# Shaping a minibinder against a dihydrodipicolinate synthase family protein

The starting design is a 64-residue minibinder that lays its first strand alongside a strand of its target, a dihydrodipicolinate synthase family protein. Its first helix rests against a target helix, while its second and third helices cover neighbouring surface. All structures and binding effects described here are computed rather than measured.

Target sequence: ASQEGLIEHVKQVCNAVGFGVIFYNRSVSRLNRDSIQKLTEMCPNLIGFKDSSGQIDMMTAVTQTIGDRLSYLGGLPTAEVFAAPYKALGCPVYSSAVFNFIPKTAMEFYNALRSNDFETTNRLIKDFFLPLIKIRDRKSGYAVSMIKAGAKIVGHDAGPVRPPLSDLTQADYEDLAALIVTLGPQ

Starting binder sequence: GGFDIEEVIEEIKEAGEEVREEHPGEEIVVIIPIDPKSFVFVVVPSTEESLFRGSRELDRLLAQ

Predicted complex (target, then binder):
């Protein structure tokens, strides 16, 4: 999609609703800094920008030149592993997919990040988040399937994933469960 | 069917009214991806924790 086409779509949504709008920058639908600037000038209710592109240079340009006109949210998969560099470039808040099934640890990580407790954040990355990513990377679609499996493991069944996505194999499910148990009660 | 921005906007408005009924007195925010067939609402009591918690609804909706 072109920048002009993306701008028009976001503008139409912003003009049509009576609440705040956050643009989710992901996949093939990505705004550049100049487009975001134009939208902030046209759309008072565009209040946030959630990034899942990983484009560090673009994010730095946005946070440093657009500043506090927007709220910034990190949205990369398993956002905790990107949280420290995103905080450093001006994007200190992120969406935590694991909050859906391990909320105590998700909050522990977030609080540690906010207080610059790198001993805690580095330990959780090494001992939990990197092993979690290894399971995720075993099969395409596991980023979604793992969230559902995690919810089921903790007693909150979300049902099977939609095709063409697939559920975790029994072995991968057991590996995830073993990893979650290392965290203690949630 | 195919993409229609007016249809997407009407879906956002309808879903927003439903979320407001479920969360009276709270601010809501919509997160829009470029794929106009998917969007999510975040209930925002206007703190950083609210934005952090908002991923919970996004992940739930995307898992459907």
């Amino acid at each position: 999609a072109s920048q002009e086409g993306l701008i028009e779509h976001v503008k139409q949504v912003c003009n049509a609703v009576g609440f705040g709008v956050i643009f989710y920058n992901r996949s093939v639908s990505r705004l550049n800094r100049d487009s975001i600037q134009k939208l902030t000038e046209m759309c008072p209710n565009l209040i946030g920008f959630k990034d899942s592109s990983g484009q560090i240079d673009m994010m730095t340009a946005v946070t440093q030149t657009i500043g506090d006109r927007l709220s910034y949210l990190g949205g990369l998969p398993t956002a905790e592993v990107f949280a420290a560099p995103y905080k450093a470039l001006g994007c200190p808040v992120y969406s935590s997919a694991v909050f859906n099934f391990i909320p105590k640890t998700a909050m522990e990580f977030y609080n540690a990040l906010r207080s610059n407790d790198f001993e805690t954040t580095n330990r959780l990355i090494k001992d939990f988040f990197l092993p979690l990513i290894k399971i995720r990377d075993r099969k395409s679609g596991y980023a979604v399937s793992m969230i559902k499996a995690g919810a089921k493991i903790v007693g909150h069944d979300a049902g099977p994933v939609r095709p063409p996505l697939s559920d975790l194999t029994q072995a991968d499910y057991e590996d995830l469960a073993a990893l979650i148990v290392t965290l203690g009660p949630q | 069917g195919g993409f229609d921005i007016e249809e997407v906007i009407e879906e956002i408005k309808e879903a927003g009214e439903e979320v407001r009924e479920e969360h009276p007195g709270e601010e809501i925010v919509v997160i829009i991806p470029i794929d106009p067939k998917s969007f999510v609402f975040v209930v925002v009591p206007s703190t950083e924790e609210s934005l952090f918690r908002g991923s919970r609804e996004l992940d739930r909706l995307l898992a459907q």

Binder V30 and I32 form backbone hydrogen bonds with target G20, I22 and Y24. In the binder's second helix, F52 nestles among target Y94, S96, F99, M107 and Y110. Each trial makes substitutions in the template, the best design so far, and is compared with it.

## Trial 1

What do S55->N, in a loop, and R56->L, in the third helix, do?

Result: Predicted binding is about the same, and the template stays. Binder S55 rests on target S95, whereas N55 only grazes target K50 and S95. L56 gives up the arginine's packing on target F99 for glancing contact with target N100 and I147. Neither original contact appears essential.

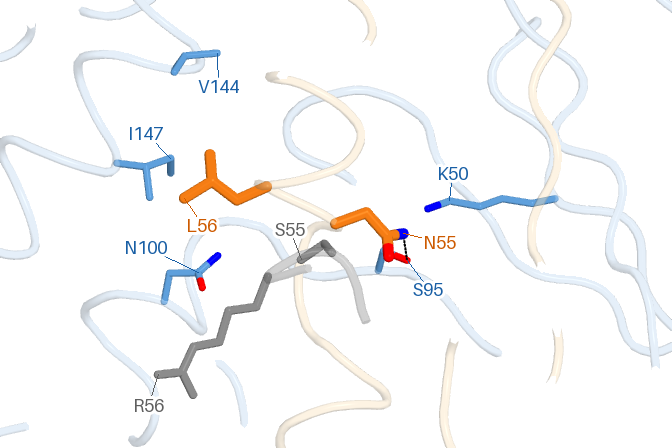
S55->N and R56->L near target K50, S95, N100 and I147, with old side chains gray, new ones orange and target residues blue. Only one of the repeated predictions is pictured each time, with dashes for its possible hydrogen bonds; some don't hold up in repeat predictions, and the text doesn't count them.

## Trial 2

How does the design fare with G16->A in the first helix and D35->T in the first strand?

Result: It is predicted to bind far better and becomes the template. Binder G16 hardly reaches target F19, but alanine's methyl group packs against that ring. Position 35 only brushes target S29 before and after. Elsewhere, binder L51 meets target L73, and binder F52 gains a backbone hydrogen bond with target S96. Alanine plausibly fills a gap and steadies the helix, though threonine may share the credit.

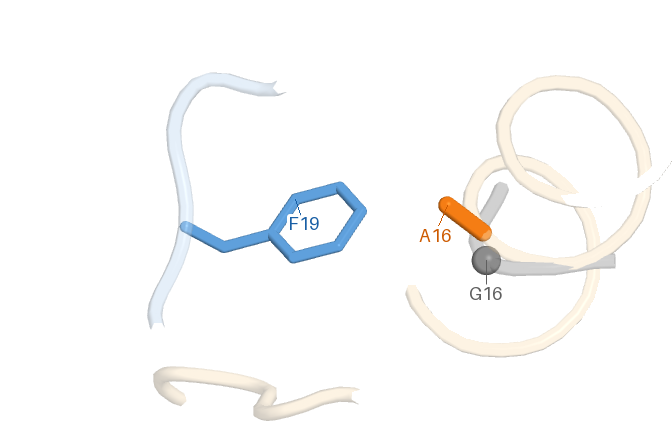
G16->A beside target F19.

## Trial 3

What happens with V29->I and I32->V, both in the first strand?

Result: The predicted effect is negative, so neither is kept. Binder I29 retains target G20, I22 and I47 but loses target V21. Binder V32 keeps its backbone hydrogen bonds, yet sheds isoleucine's packing against target V10, V13 and V21. This suggests that strand pairing needs well-fitted hydrophobic side chains to support it.

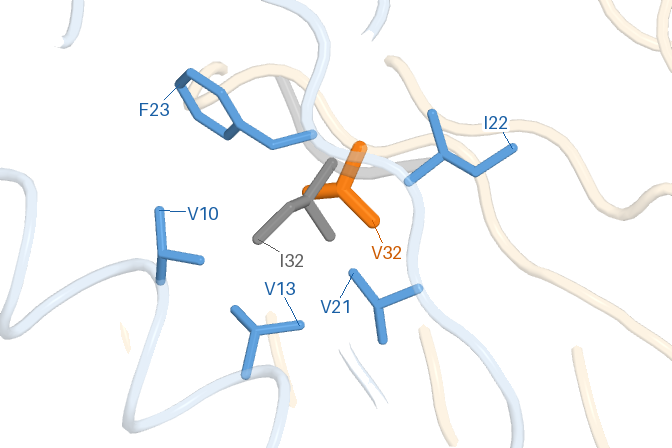
I32->V among target V10, V13, V21, I22 and F23.

## Trial 4

What follows from R20->M in the first helix and I28->L in the first strand?

Result: By the model, this variant is less likely to bind and is set aside. M20 loses the arginine's faint contact with target F19. L28 stays against that ring and adds a backbone hydrogen bond with target G20. Binder S55 and D59 also gain polar contacts, while binder L51 leaves target L73. These mixed changes do not readily explain the decline.

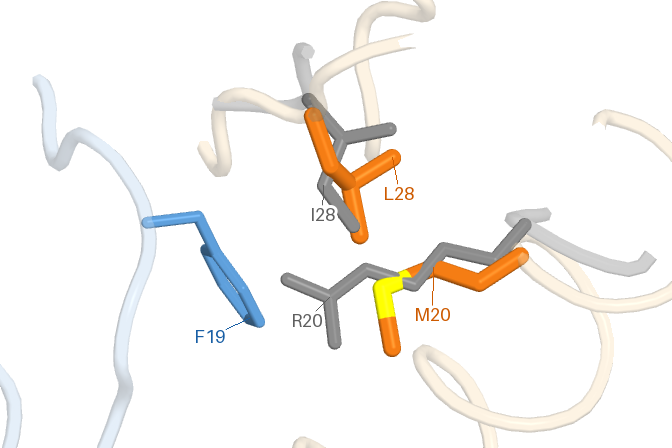
R20->M and I28->L around target F19.

## Trial 5

How does I5->Y, in the first helix, combine with I32->V?

Result: The pair is inferior by the score, and the template stands. Y5 preserves packing on target H9 and Q12 and adds a hydrogen bond to that histidine. V32 reaches target V13 but no longer target V10 or V21, and binder I9 and K13 lose packing too. Both declining variants with V32 thin the same hydrophobic patch, making it the likelier cause.

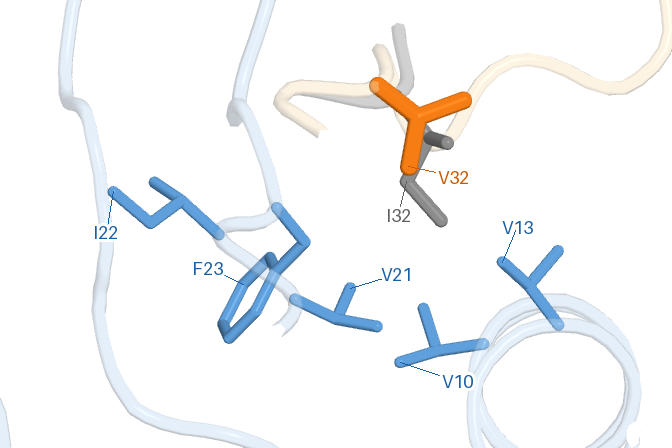
I32->V facing target V10, V13 and V21.

## Trial 6

What is the effect of R53->G alone, in the second helix?

Result: The design is predicted to bind worse, so R53 remains. Arginine lies against target F99, while glycine merely skims target V93. The binder shifts, losing the hydrogen bond from its E48 to target Y110 and packing on target L73 and Y94. A side chain here probably helps seat the whole helix.

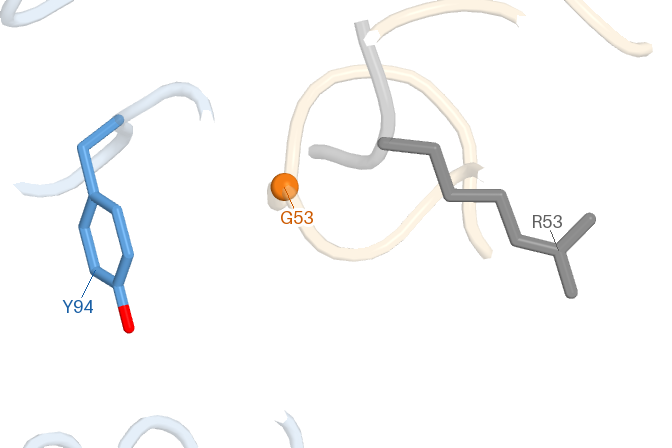
R53->G with target Y94, the old binder overlaid on the new pose.

## Trial 7

What comes of V29->Y in the first strand with L58->D in the third helix?

Result: Binding is less likely, by the model, and both are dropped. Y29 keeps most of valine's partners but loses target V21. D58 lacks even leucine's light contact with target Y24, K50 and S95. The pose moves, and binder F52 loses its backbone bond to target S96. Either the bulky ring or the new charge could be responsible.

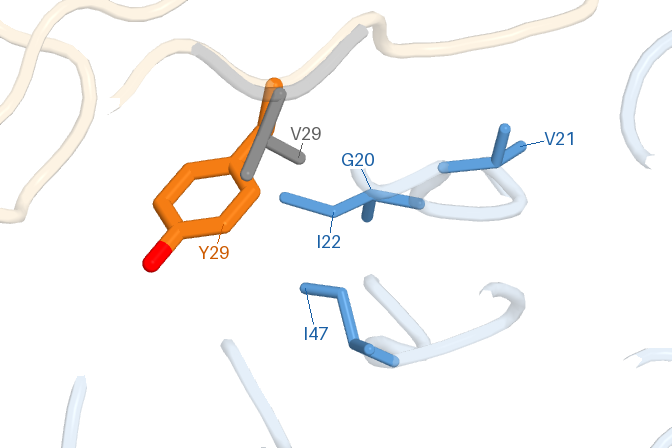
V29->Y beside target G20, V21, I22 and I47.

## Trial 8

What if the binder takes A16->G in its first helix and F52->L in its second?

Result: The predicted effect is strongly negative, leaving the template in place. In the template, binder A16 touches target F19, and binder F52 spans target Y94, S96, F99, A106, M107 and Y110. The variant cannot be placed reliably, so its contacts are unknown. Shrinking both side chains may loosen two separate patches at once.

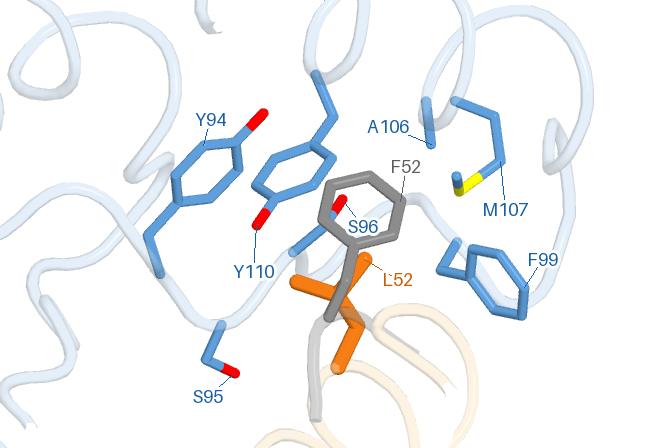
F52->L with target Y94, S96, F99, A106, M107 and Y110.

## Trial 9

How do E48->L in the second helix and L58->F in the third compare with the template?

Result: The variant is far inferior by the score and is discarded. Binder E48 packs against target V93 and hydrogen-bonds to target Y110, a bond leucine's side chain cannot make. Neither L48 nor F58 holds a lasting contact, although L58 was only lightly engaged. The binder shifts, and its F52 loses target A106 and the backbone bond to target S96. Extra hydrophobicity seems of little use without a surface to meet.

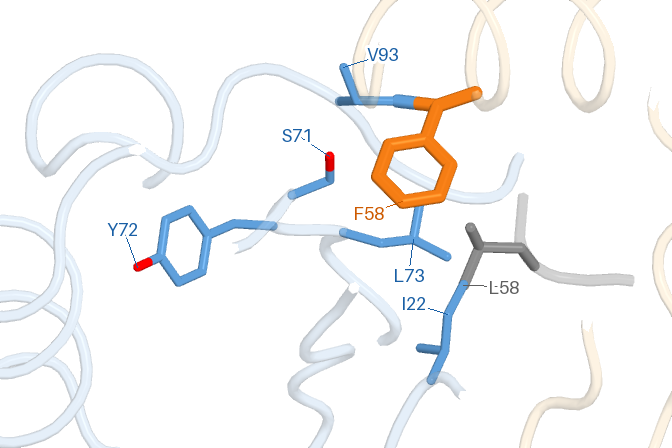
L58->F with target I22, S71, Y72, L73 and V93, the old binder overlaid on the new pose.

## Trial 10

What does replacing two helical arginines, R20->Q and R56->A, do?

Result: The design is more likely to bind, by the model, and both substitutions enter the template. Q20 loses a slight touch on target F19. A56 just reaches target N100, where arginine had no stable partner. Binder D59 gains a hydrogen bond to target Y24. The direct contacts explain little, so the benefit may be indirect.

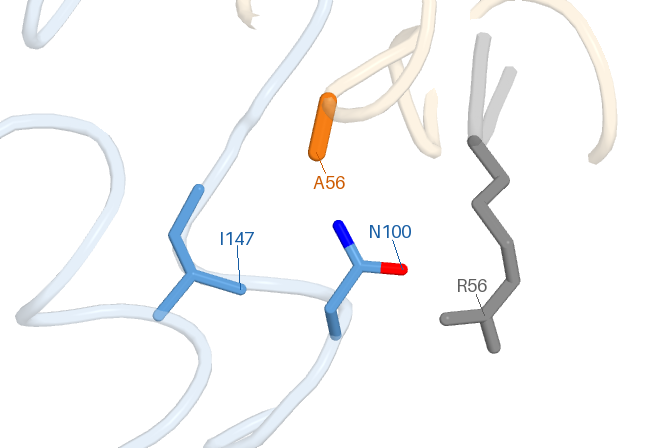
R56->A near target N100 and I147, the old binder overlaid on the new pose.

## Trial 11

How does the second helix respond to the aromatic substitutions L51->F and R53->Y?

Result: Predicted binding worsens, and the template is unchanged. Binder L51 packs against target L73, and its backbone hydrogen-bonds to target S95. F51 trades both for contact with target I22. Y53 still rests on target F99, but binder F52 loses its backbone bond to target S96. The rings may disturb how the helix meets this target loop.

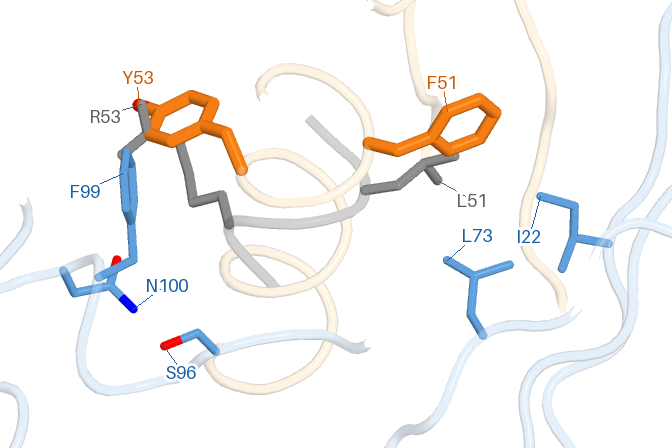
L51->F and R53->Y among target I22, L73, S96, F99 and N100.

## Trial 12

What happens when I9->L, in the first helix, accompanies F52->L?

Result: The design is predicted to bind far worse and is not kept. L9 holds target V13 and A16 but releases target Q12. L52 retains only target Y94 and Y110, losing the rest of phenylalanine's pocket and its backbone bond. Both variants with L52 fall steeply, suggesting that the broad aromatic ring matters, although neither isolates it.

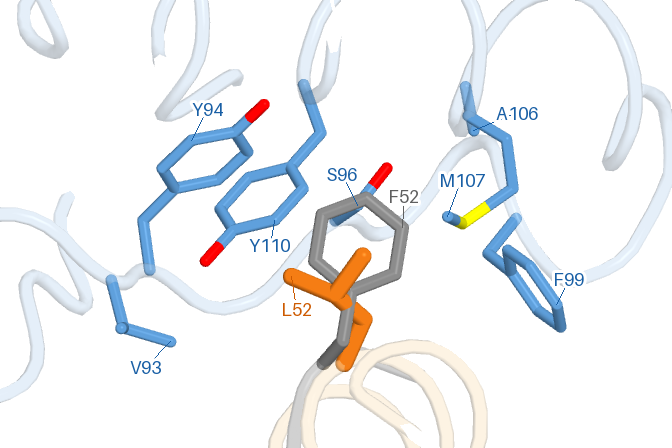
F52->L amid target Y94, S96, F99, A106, M107 and Y110.

## Trial 13

What does the charge reversal R60->D do in the third helix?

Result: Its predicted effect is negative, and the template keeps arginine. R60 lies against target V144, whereas the shorter aspartate only grazes target I147 and K148. Binder D59 gains a salt bridge with target K50, but the first strand loses contacts with target F23, Y24 and S29. Position 60 may need length, or may tolerate negative charge poorly.

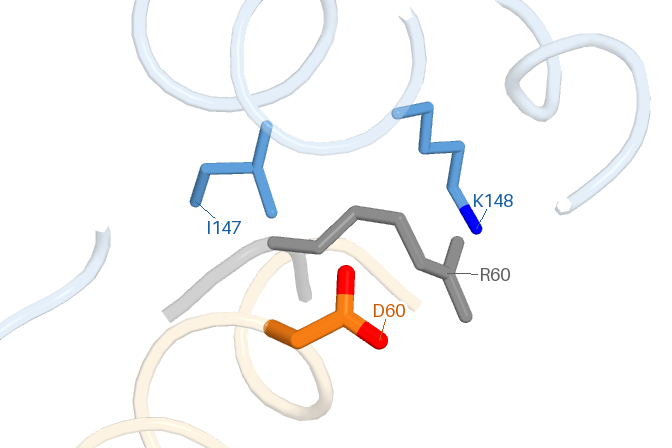
R60->D near target I147 and K148, the old binder overlaid on the new pose.

## Trial 14

Where do V29->L in the first strand and E48->T in the second helix lead?

Result: By the model, binding is far less likely, so neither carries forward. L29 keeps target G20 and I47 but loses target I22, and packing farther along the strand recedes. T48 loses both the hydrogen bond and the packing with target Y110. As in trial 9, a large decline accompanies removal of the glutamate, hinting that its reach and polar tip matter.

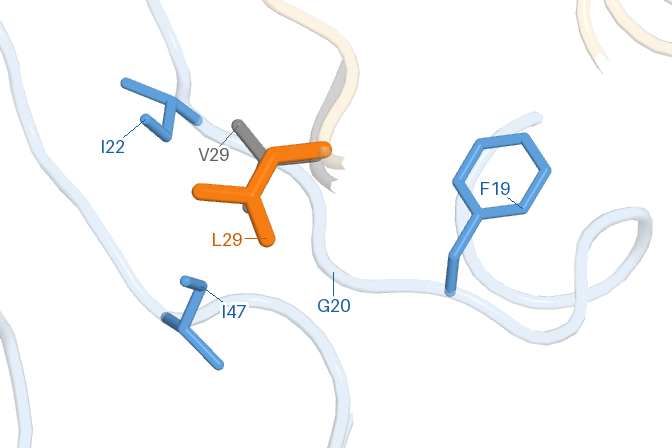
V29->L beside target F19, G20, I22 and I47.

## Trial 15

What is the effect of P33->A alone, in the first strand?

Result: The variant is superior by the score and becomes the template. Both proline and alanine pack against target Y24, and some packing on target V13, I22 and L73 disappears, so the contacts do not explain the gain. Alanine may let the strand adopt a more regular shape than proline's ring allows.

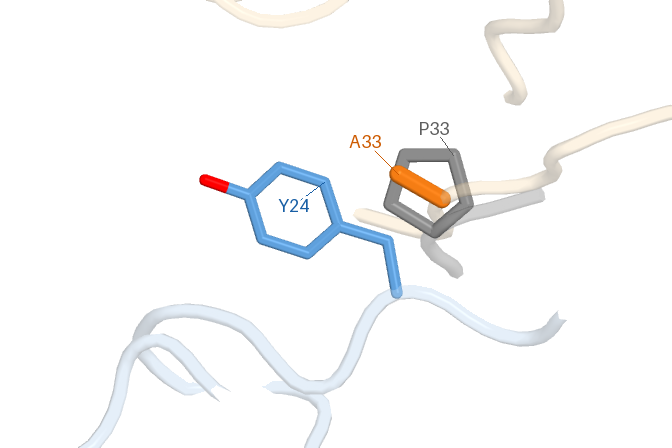
P33->A against target Y24.

## Trial 16

What do A33->S in the first strand and R53->P in the second helix bring?

Result: The predicted effect is roughly neutral, and the template stays. S33 keeps packing on target Y24 and adds a hydrogen bond to target R26. P53, like arginine, rests on target F99. Proline often disrupts helices, so its tolerance here suggests that glycine's problem in trial 6 is mainly lost packing.

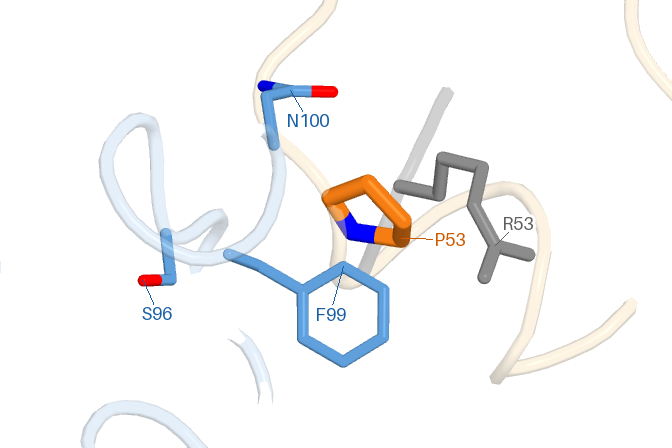
R53->P near target S96, F99 and N100.

## Trial 17

How does I5->Y fare alongside R60->Q?

Result: The pair is predicted to bind better, and both are kept. In this template, binder I5 packs only on target Q12, while Y5 adds packing and a hydrogen bond with target H9. R60 by now merely brushes target N100, whereas Q60 lies against target V144 and hydrogen-bonds to target K148. Either substitution may contribute. Glutamine offers more reach than aspartate without its charge, and tyrosine's presence here strengthens the suspicion of V32 in trial 5.

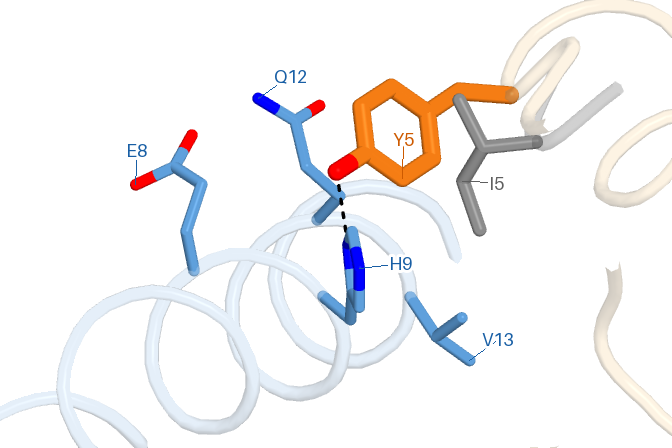
I5->Y beside target E8, H9, Q12 and V13.

## The final design

The best design comes from trial 17 and carries I5->Y, G16->A, R20->Q, P33->A, D35->T, R56->A and R60->Q. It is predicted to bind far better than the start, with a confidently modelled interface.

Final binder sequence: GGFDYEEVIEEIKEAAEEVQEEHPGEEIVVIIAITPKSFVFVVVPSTEESLFRGSAELDQLLAQ

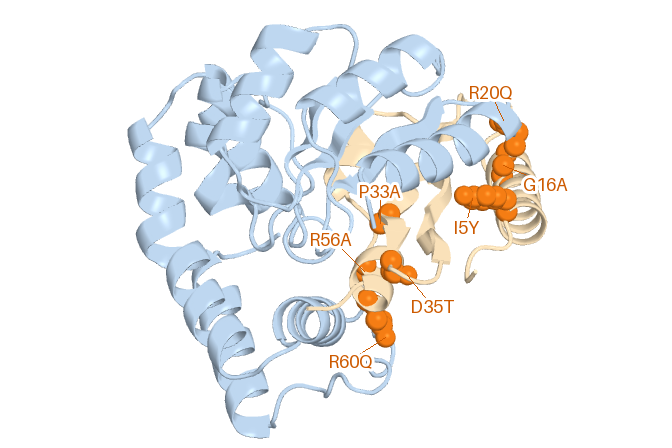
The final complex, with the target pale blue, the binder pale orange and side chains that differ from the start as orange spheres.

## What this target wants from a binder

The predictions favor a binder strand paired with target G20 to Y24 and backed by closely fitted side chains: valine at binder position 29, isoleucine at 32 and alanine rather than proline at 33. On the first helix, the favored designs place alanine at 16 against target F19 and tyrosine at 5 against target H9.

On the second helix, the predictions favor aromatic F52 in the pocket around target F99 and Y110, supported by E48 for hydrogen bonding, L51 for packing and a side chain at 53 that reaches target F99. Binder position 60 appears to suit a long polar residue near target V144 and K148, while the arginines at 20 and 56 seem dispensable.

The clearest substitutions to avoid, each tested alone, are glycine at 53 and aspartate at 60. Paired trials also argue against shrinking binder I32 or F52, enlarging V29 or L51, replacing L58 with aspartate or phenylalanine, and giving up the bond from binder E48 to target Y110.